# Reshaping a nanobody against a HIRAN domain-containing protein

The target is a HIRAN domain-containing protein, possibly just one domain of it. The binding site spans strands and neighbouring loops, mixing hydrophobic side chains with charged ones.

Target sequence: MSQMRTYIVGSVHHKGAREAIADLRTDEVLTLRREPHNQYDRNAVAVYDACGQMLGYIPRQDAPAVAKVLDLKLPAVAKCRAKGTTSVEINWETKQYEQQP

Starting nanobody: QVQLQESGGGSVQAGGSLRLSCVASGSNAKILAMDWYRQAPGKQRELVAGIFALGRTLYGDFVKGRFTISRDNAKNTVYLQMDSLKPEDTAVYYCAAIALNPSGLQVTYWGHGTQVTVSS

Computed backbone of the complex, before any changes:
């Protein structure tokens, strides 16, 4: 199991996002969606709350690592690290290469 | 383990309509969202529409109000109403479910796809 601590950026550009972030609880599960066609960042990863509200994106410096996890289809979860904040913890399974007989 | 079965695809003239259905079955995995994707030959699979468990929807930019996603929770079914179809909408349409597995990790399950063909 691998882990990254990161945060949500760009919330000011999404109607309702600041209010939804203020309502996040510690350990609340967030939904990640990959946006490989995003014209501004081919590594873009969008973050939504449990109600489907767009909260923003993973920042450009962390996006390549998160995008790789999602593109490799590794099971992963994002959670709010501290209530009312943009702080996010992402955990994922590291695939074991080679299935042994 | 979620099994998804699409239906409702077919051939239609430009300007016509189709309604796709996707029935979810299998385990009691916690489904977070259900999506429709499409893939035309030689192109990447792209998001058409999604619906979250509480009903919020989202659409790909190319939809421009022509498609509507909805669901019937009693039947575990998600629909895609496609109106004002254009030849560029020709693709295989896939149902997908974003779910939490037993370890609490996000996994996406995919259907087999249904062909939509729009003639000029």
């Amino acid at each position: 199991m691998s882990q990254m601590r990161t945060y949500i950026v760009g919330s000011v550009h999404h109607k309702g996002a600041r209010e939804a972030i203020a309502d996040l609880r510690t350990d609340e599960v967030l939904t990640l969606r990959r946006e490989p066609h995003n014209q501004y960042d081919r590594n873009a990863v969008a973050v939504y709350d449990a109600c489907g509200q767009m909260l923003g994106y993973i920042p450009r410096q962390d996006a390549p690592a998160v995008a790789k996890v999602l593109d490799l289809k590794l099971p992963a979860v994002a959670k709010c690290r501290a209530k009312g904040t943009t702080s996010v913890e992402i955990n994922w399974e590291t695939k074991q290469y080679e299935q042994q007989p | 383990q979620v099994q998804l079965q699409e239906s409702g695809g077919g051939s239609v003239q430009a300007g016509g309509s189709l309604r796709l259905s996707c029935v979810a079955s299998g385990s009691n995995a916690k489904i977070l969202a259900m999506d429709w994707y499409r893939q035309a030959p030689g192109k990447q699979r792209e998001l058409v529409a999604g619906i979250f468990a509480l009903g919020r929807t989202l659409y790909g930019d190319f939809v421009k109000g022509r498609f509507t996603i909805s669901r019937d929770n009693a039947k575990n079914t998600v629909y895609l109403q496609m109106d004002s179809l254009k030849p560029e909408d020709t693709a295989v349409y896939y149902c997908a479910a974003i779910a939490l597995n037993p370890s609490g990790l996000q996994v996406t399950y995919w259907g087999h796809g249904t062909q939509v063909t729009v003639s000029s």

Numbering is sequential along each chain, without an antibody scheme. All structures and outcomes here come from computer prediction, not from an assay.

Initially, binder Asp35 forms a salt bridge with target Arg33, CDR2 lies against target Tyr48 and Cys51 to Gln53, and CDR3 reaches target Pro75 to Val77. Each mutant is made from, and compared with, the baseline: the best design so far.

## p.Lys30Arg

Binder Lys30, in CDR1, has no steady target contact. Would p.Lys30Arg be worth adopting? Not especially; predicted binding barely changes, and the baseline stands. Arginine finds no partner either.

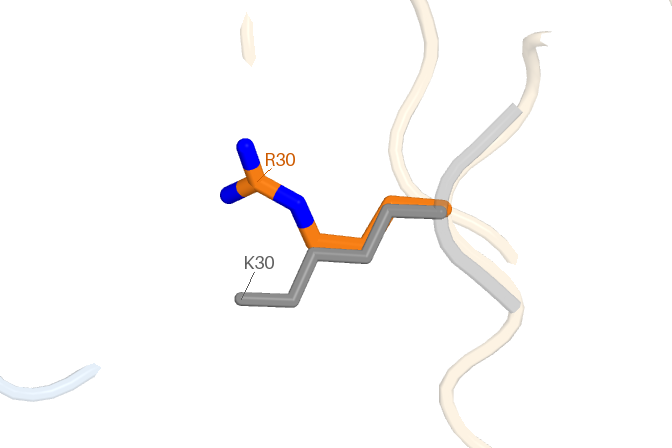
Close-up of p.Lys30Arg, with old side chains gray, new ones orange and target residues blue, though none is near enough to draw here. These views use one predicted model apiece and draw its polar contacts as dashes; the text follows the consensus of the predictions, so the two can differ.

## p.Ser103Arg

Binder Ser103, in CDR3, makes no lasting target contact. Would skipping p.Ser103Arg mean missing a better binder? Yes, it is predicted to bind better and becomes the baseline. Arginine forms a salt bridge with target Glu93, probably supplying the reach and charge that serine lacks.

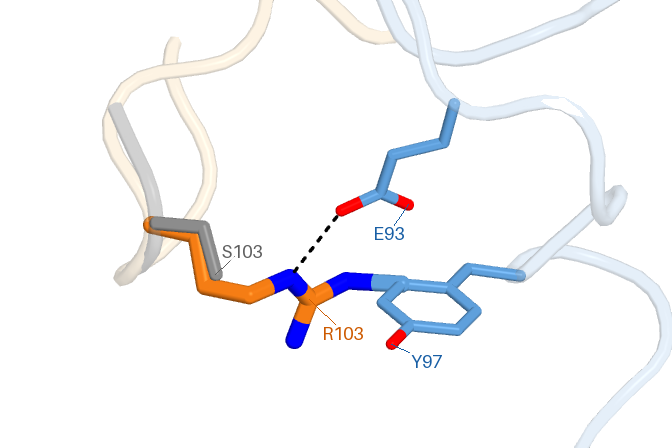
p.Ser103Arg beside target Glu93 and Tyr97.

## p.Phe52Asn+p.Arg103Met

Binder Phe52, in CDR2, rests against target Thr31, Arg33, Tyr48 and Gly52, while binder Arg103 pairs with target Glu93. Does this mutant bind better? No, predicted binding is far worse. Asparagine trades the ring's broad packing for a hydrogen bond to the target Cys51 backbone, and methionine loses the salt bridge. Either loss could matter.

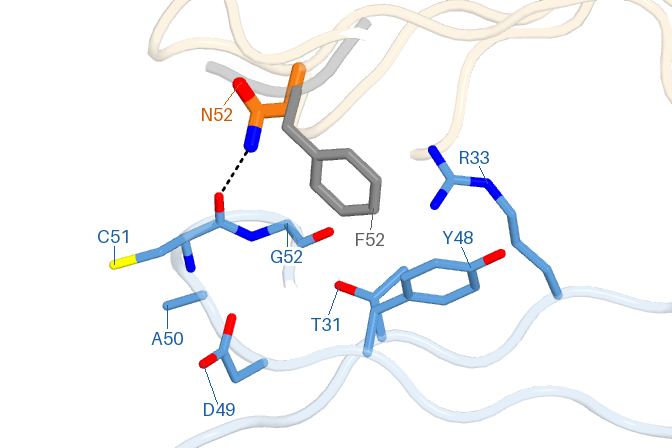
p.Phe52Asn near target Thr31, Arg33, Tyr48 and Cys51.

## p.Asn101Met

Binder Asn101, in CDR3, only grazes target Pro75. Can p.Asn101Met out-bind the baseline? No, it falls far short in the prediction. Methionine makes no steady contact, and binder Leu54 and Leu100 lose target Cys51 and Val29, respectively. Asparagine may help shape the loop.

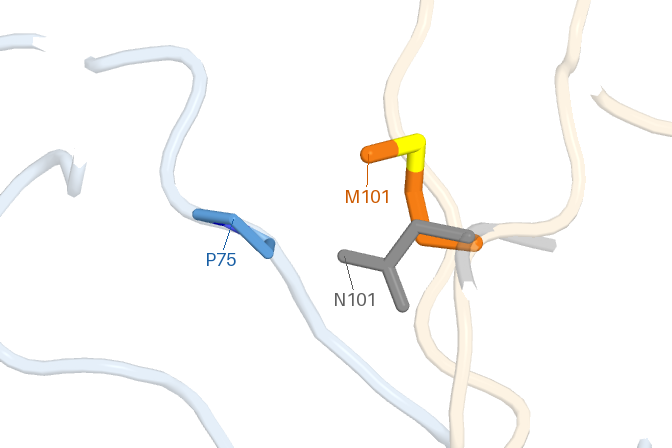
p.Asn101Met beside target Pro75.

## p.Leu32Arg

Binder Leu32, in CDR1, brushes target Thr31. Is p.Leu32Arg a gain-of-binding mutant? Yes, it gains predicted binding and becomes the baseline. Arginine lies against target Val29 and hydrogen-bonds to its backbone and to target Thr31. A long chain with a polar tip seems to suit this spot.

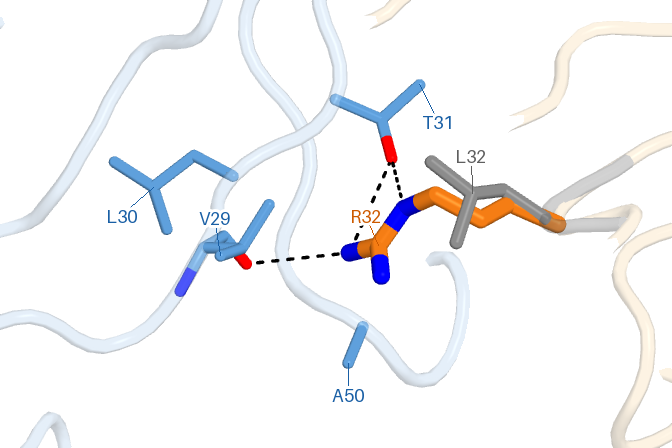
p.Leu32Arg near target Val29 and Thr31.

## p.Arg32Ser+p.Gly50Pro

Binder Arg32 holds target Val29 and Thr31; binder Gly50, in CDR2, skims target Arg33. Would this pair be worth keeping? No, predicted binding declines steeply, and no reliable pose emerges. Serine may be too short, or proline may distort the strand.

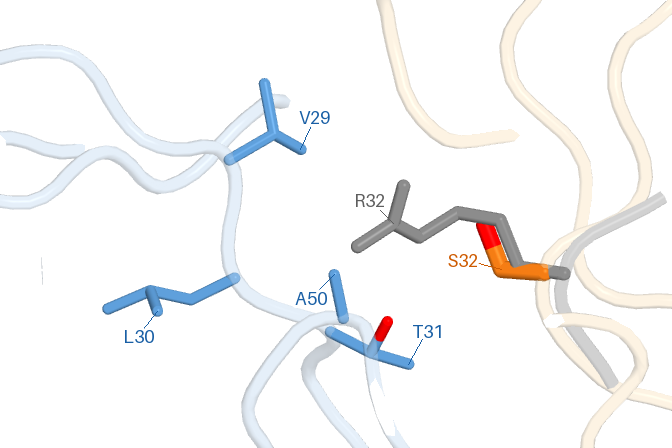
p.Arg32Ser near target Val29 and Thr31.

## p.Gly104Ala

Binder Gly104, in CDR3, lightly touches target Val77. Would dropping p.Gly104Ala cost us a better binder? No, predicted binding declines. Alanine keeps the same faint contact, so contacts do not explain this; the loop may need glycine's flexibility.

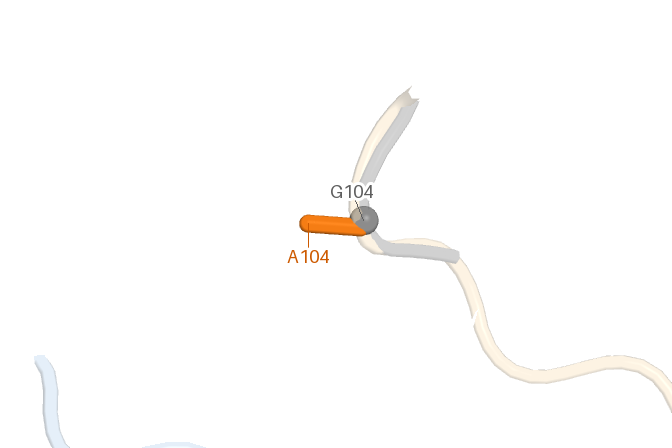
p.Gly104Ala, with no target residue near enough to draw.

## p.Asp35Gly+p.Arg56Lys

Binder Asp35, in CDR1, pairs with target Arg33. Binder Arg56, in CDR2, lies along target Cys51 to Gln53, hydrogen-bonding to Gln53. Do these replacements improve binding? No, the prediction is far worse, without a trustworthy pose. Glycine cannot form the salt bridge and lysine offers fewer hydrogen-bond donors; either may contribute.

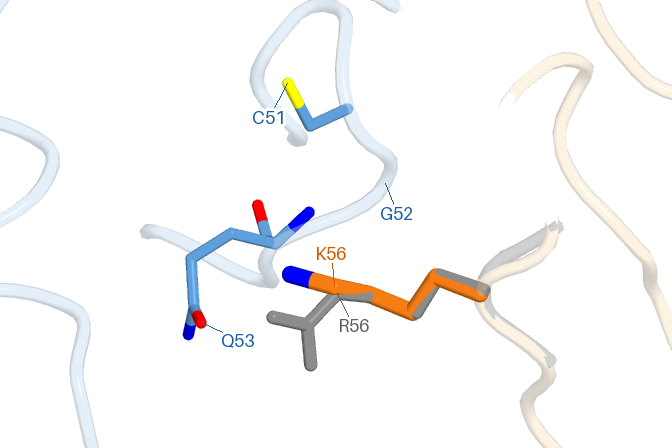
p.Arg56Lys laid onto the earlier design's pose, near target Cys51, Gly52 and Gln53.

## p.Gln106Leu

Binder Gln106, in CDR3, touches target Leu32 and hydrogen-bonds to its backbone, while its own backbone bonds to that of target Ala76. Can p.Gln106Leu beat the baseline? No, it is predicted to fall far short. Only the backbone pairing survives, and binder Ile98 and Leu100 each lose a contact. The glutamine amide probably anchors the loop.

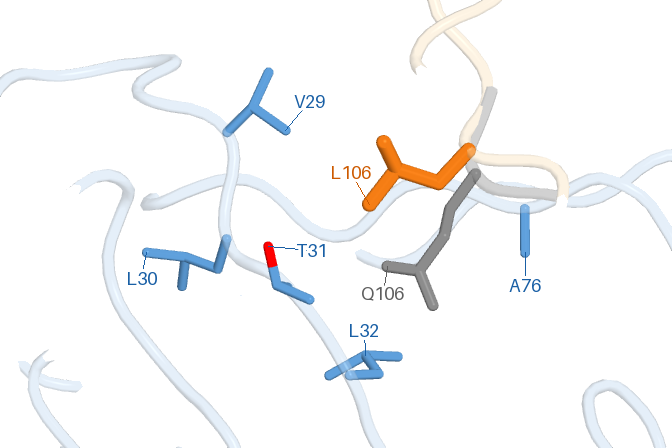
p.Gln106Leu near target Leu32 and Ala76.

## p.Asp35Leu+p.Arg56Gln

Binder Asp35 pairs with target Arg33, and binder Arg56 covers target Cys51 to Gln53. Does this count as a gain-of-binding mutant? No, it loses heavily in predicted binding. The nanobody docks differently, with leucine grazing target Val77 and glutamine bonding to the target Met1 backbone. One or both original residues likely help set the orientation.

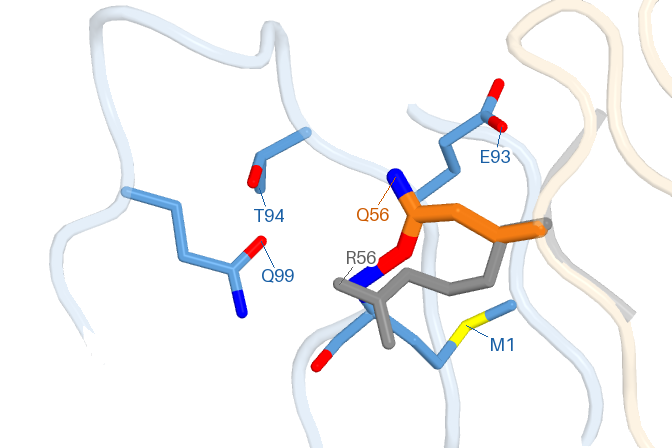
p.Arg56Gln, with the old binder laid onto the new pose, near target Met1 and Glu93.

## p.Phe52Lys+p.Arg56Tyr

Binder Phe52 and Arg56 both press on target Cys51 and Gly52, with the ring also reaching target Thr31, Arg33 and Tyr48. Would this pair merit adoption? No, predicted binding drops sharply, leaving no dependable pose. Reversing the aromatic and cationic positions may spoil the fit, though neither replacement is isolated.

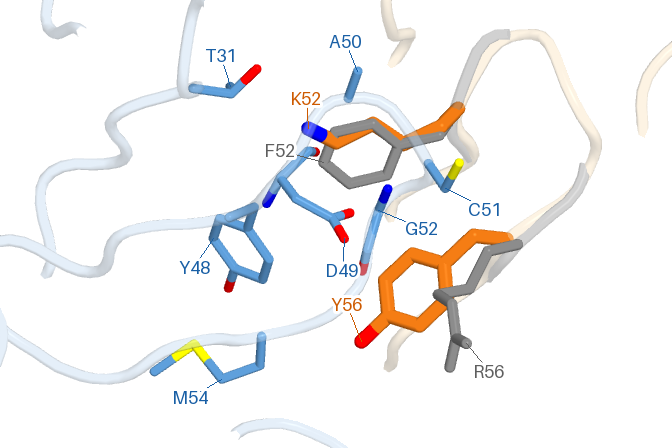
p.Phe52Lys+p.Arg56Tyr laid onto the earlier design's pose, near target Thr31, Tyr48, Cys51 and Gly52.

## p.Phe52Tyr

Binder Phe52 sits among target Thr31, Arg33, Tyr48, Cys51 and Gly52. Would omitting p.Phe52Tyr overlook a better binder? No, it is predicted to bind worse. Tyrosine hydrogen-bonds to target Arg33 but stops packing against it and Tyr48. The added hydroxyl may unseat the ring.

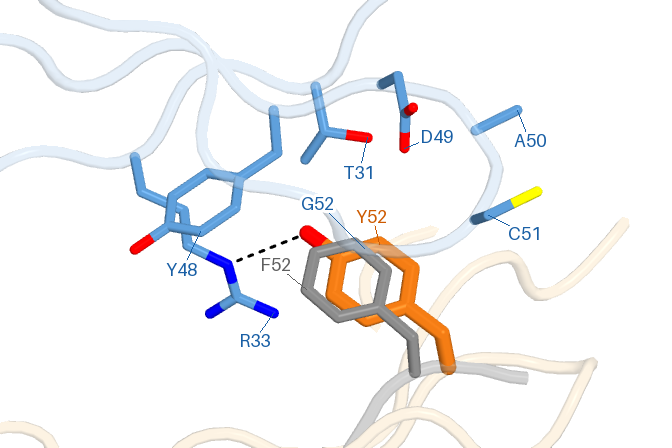
p.Phe52Tyr near target Thr31, Arg33 and Tyr48.

## p.Ala33Val+p.Met34Leu

In CDR1, binder Ala33 grazes target Arg33, and binder Met34 has no steady target contact. Does this mutant bind better? Yes, predicted binding goes up, making it the baseline. Valine brushes target Thr31 and Arg33, while leucine stays out of contact. Target Arg33 now rests against binder Leu47 instead of Phe52 and Ile98. Subtle repacking may be responsible, but neither replacement can be credited alone.

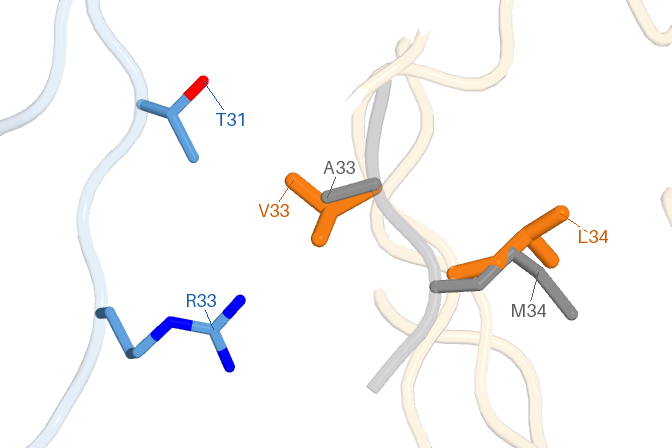
p.Ala33Val+p.Met34Leu near target Thr31 and Arg33.

## p.Ile98Thr+p.Leu100Pro

In CDR3, binder Ile98 leans on target Thr31, and binder Leu100 on target Val29. Can this mutant out-bind the baseline? No, it trails far behind in the prediction. Both contacts vanish, as does binder Gln106's bond to target Leu32. Lost hydrophobic bulk or a proline-bent loop could explain it.

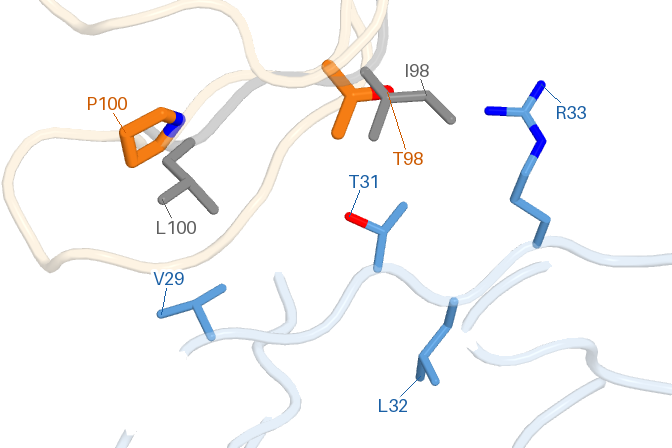
p.Ile98Thr+p.Leu100Pro near target Val29, Thr31 and Leu32.

## p.Leu100Val+p.Gln106Tyr

Binder Leu100 touches target Val29, and binder Gln106 bonds to the backbones of target Leu32 and Ala76. Should this pair be considered a binding gain? No, the predicted loss is large, and the pose is uncertain. Losing the amide would fit the p.Gln106Leu result, although valine's shorter reach may contribute.

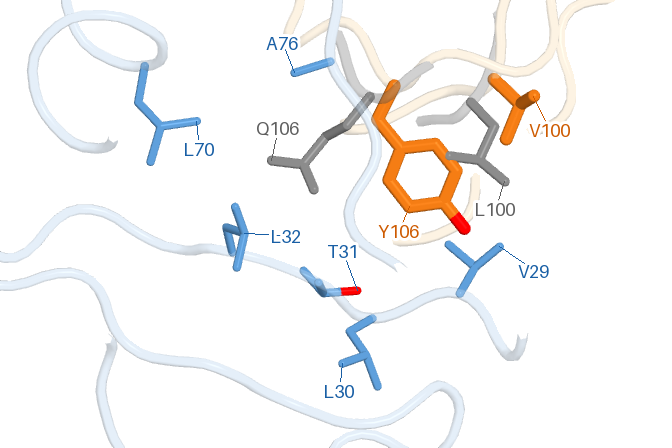
p.Leu100Val+p.Gln106Tyr near target Val29, Leu32 and Ala76.

## p.Asn101Thr

In the current baseline, binder Asn101 touches and hydrogen-bonds to target Glu98. Would p.Asn101Thr be worth keeping? No, predicted binding declines greatly. Threonine has no steady contact, and binder Arg32 shifts its packing from target Val29 to Ala50. Methionine also fares badly here, suggesting that asparagine's particular geometry matters.

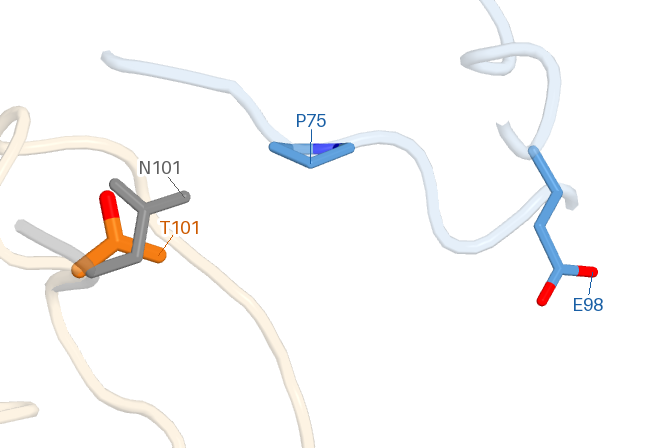
p.Asn101Thr near target Pro75 and Glu98.

## p.Leu58Met

Binder Leu58, in CDR2, rests on target Tyr48. Would passing over p.Leu58Met mean missing a better binder? No, it is expected to bind about the same, so the baseline stands. Methionine keeps that contact and adds target Arg33, while binder Phe52 loses target Thr31, perhaps an even trade.

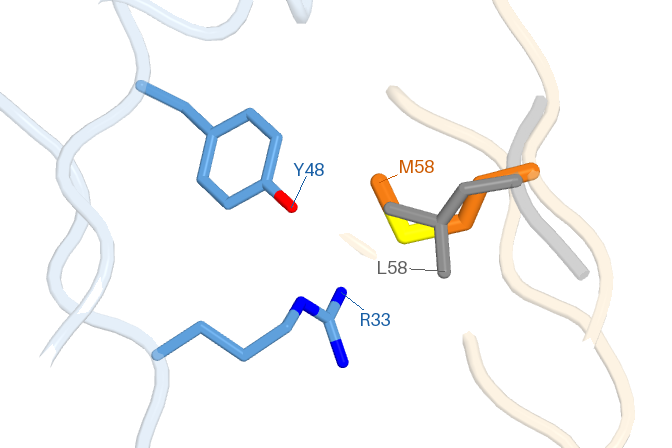
p.Leu58Met beside target Arg33 and Tyr48.

## p.Arg32Leu+p.Leu58Met

Binder Arg32 engages target Val29 and Thr31, and binder Leu58 meets target Tyr48. Does this combination improve binding? No, it is predicted to bind worse. Methionine again adds target Arg33, but leucine merely grazes target Thr31. Since p.Leu58Met alone is neutral, arginine's lost contacts are the likely cause.

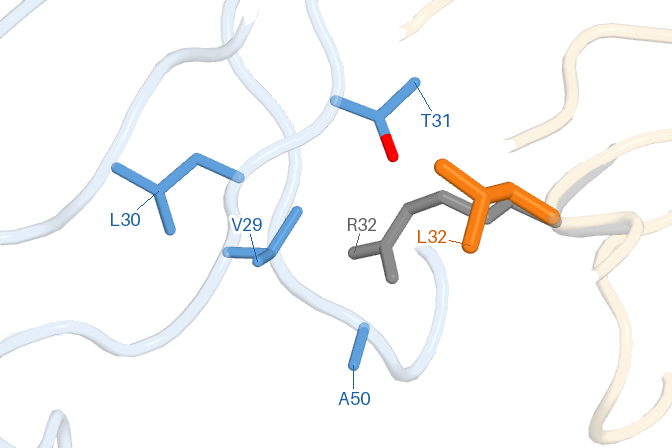
p.Arg32Leu near target Val29 and Thr31.

## What the predictions favor

The best design carries p.Leu32Arg+p.Ala33Val+p.Met34Leu+p.Ser103Arg. It is predicted to bind far better than the starting nanobody, with a confidently modelled interface.

Final sequence: QVQLQESGGGSVQAGGSLRLSCVASGSNAKIRVLDWYRQAPGKQRELVAGIFALGRTLYGDFVKGRFTISRDNAKNTVYLQMDSLKPEDTAVYYCAAIALNPRGLQVTYWGHGTQVTVSS

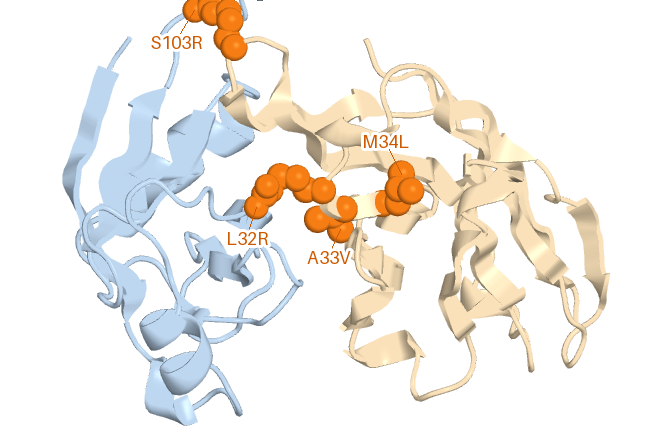
The whole final complex, with the target pale blue, the binder pale orange and the side chains that differ from the start as orange spheres.

The predictions favor long, positive side chains at binder positions 32 and 103: one arginine hydrogen-bonds to target Val29 and Thr31, and the other pairs with target Glu93. They also favor two amides, binder Gln106 for the target Leu32 backbone and binder Asn101 near target Glu98. Binder Asp35, facing target Arg33, and Arg56, along target Cys51 to Gln53, look worth preserving, although neither is tested alone.

For packing, the models prefer phenylalanine at binder position 52 and accept leucine or methionine at 58, both positions facing target Tyr48. Binder Val33 and Leu34 are favored as a pair. Hydrophobic binder Ile98 and Leu100 cover target Thr31 and Val29, while Leu105 and Val107, never varied, lie against the patch around target Pro75.

The predictions argue against replacing either amide, adding a hydroxyl to binder Phe52 or enlarging binder Gly104. Even a residue with little target contact may be holding a loop in shape.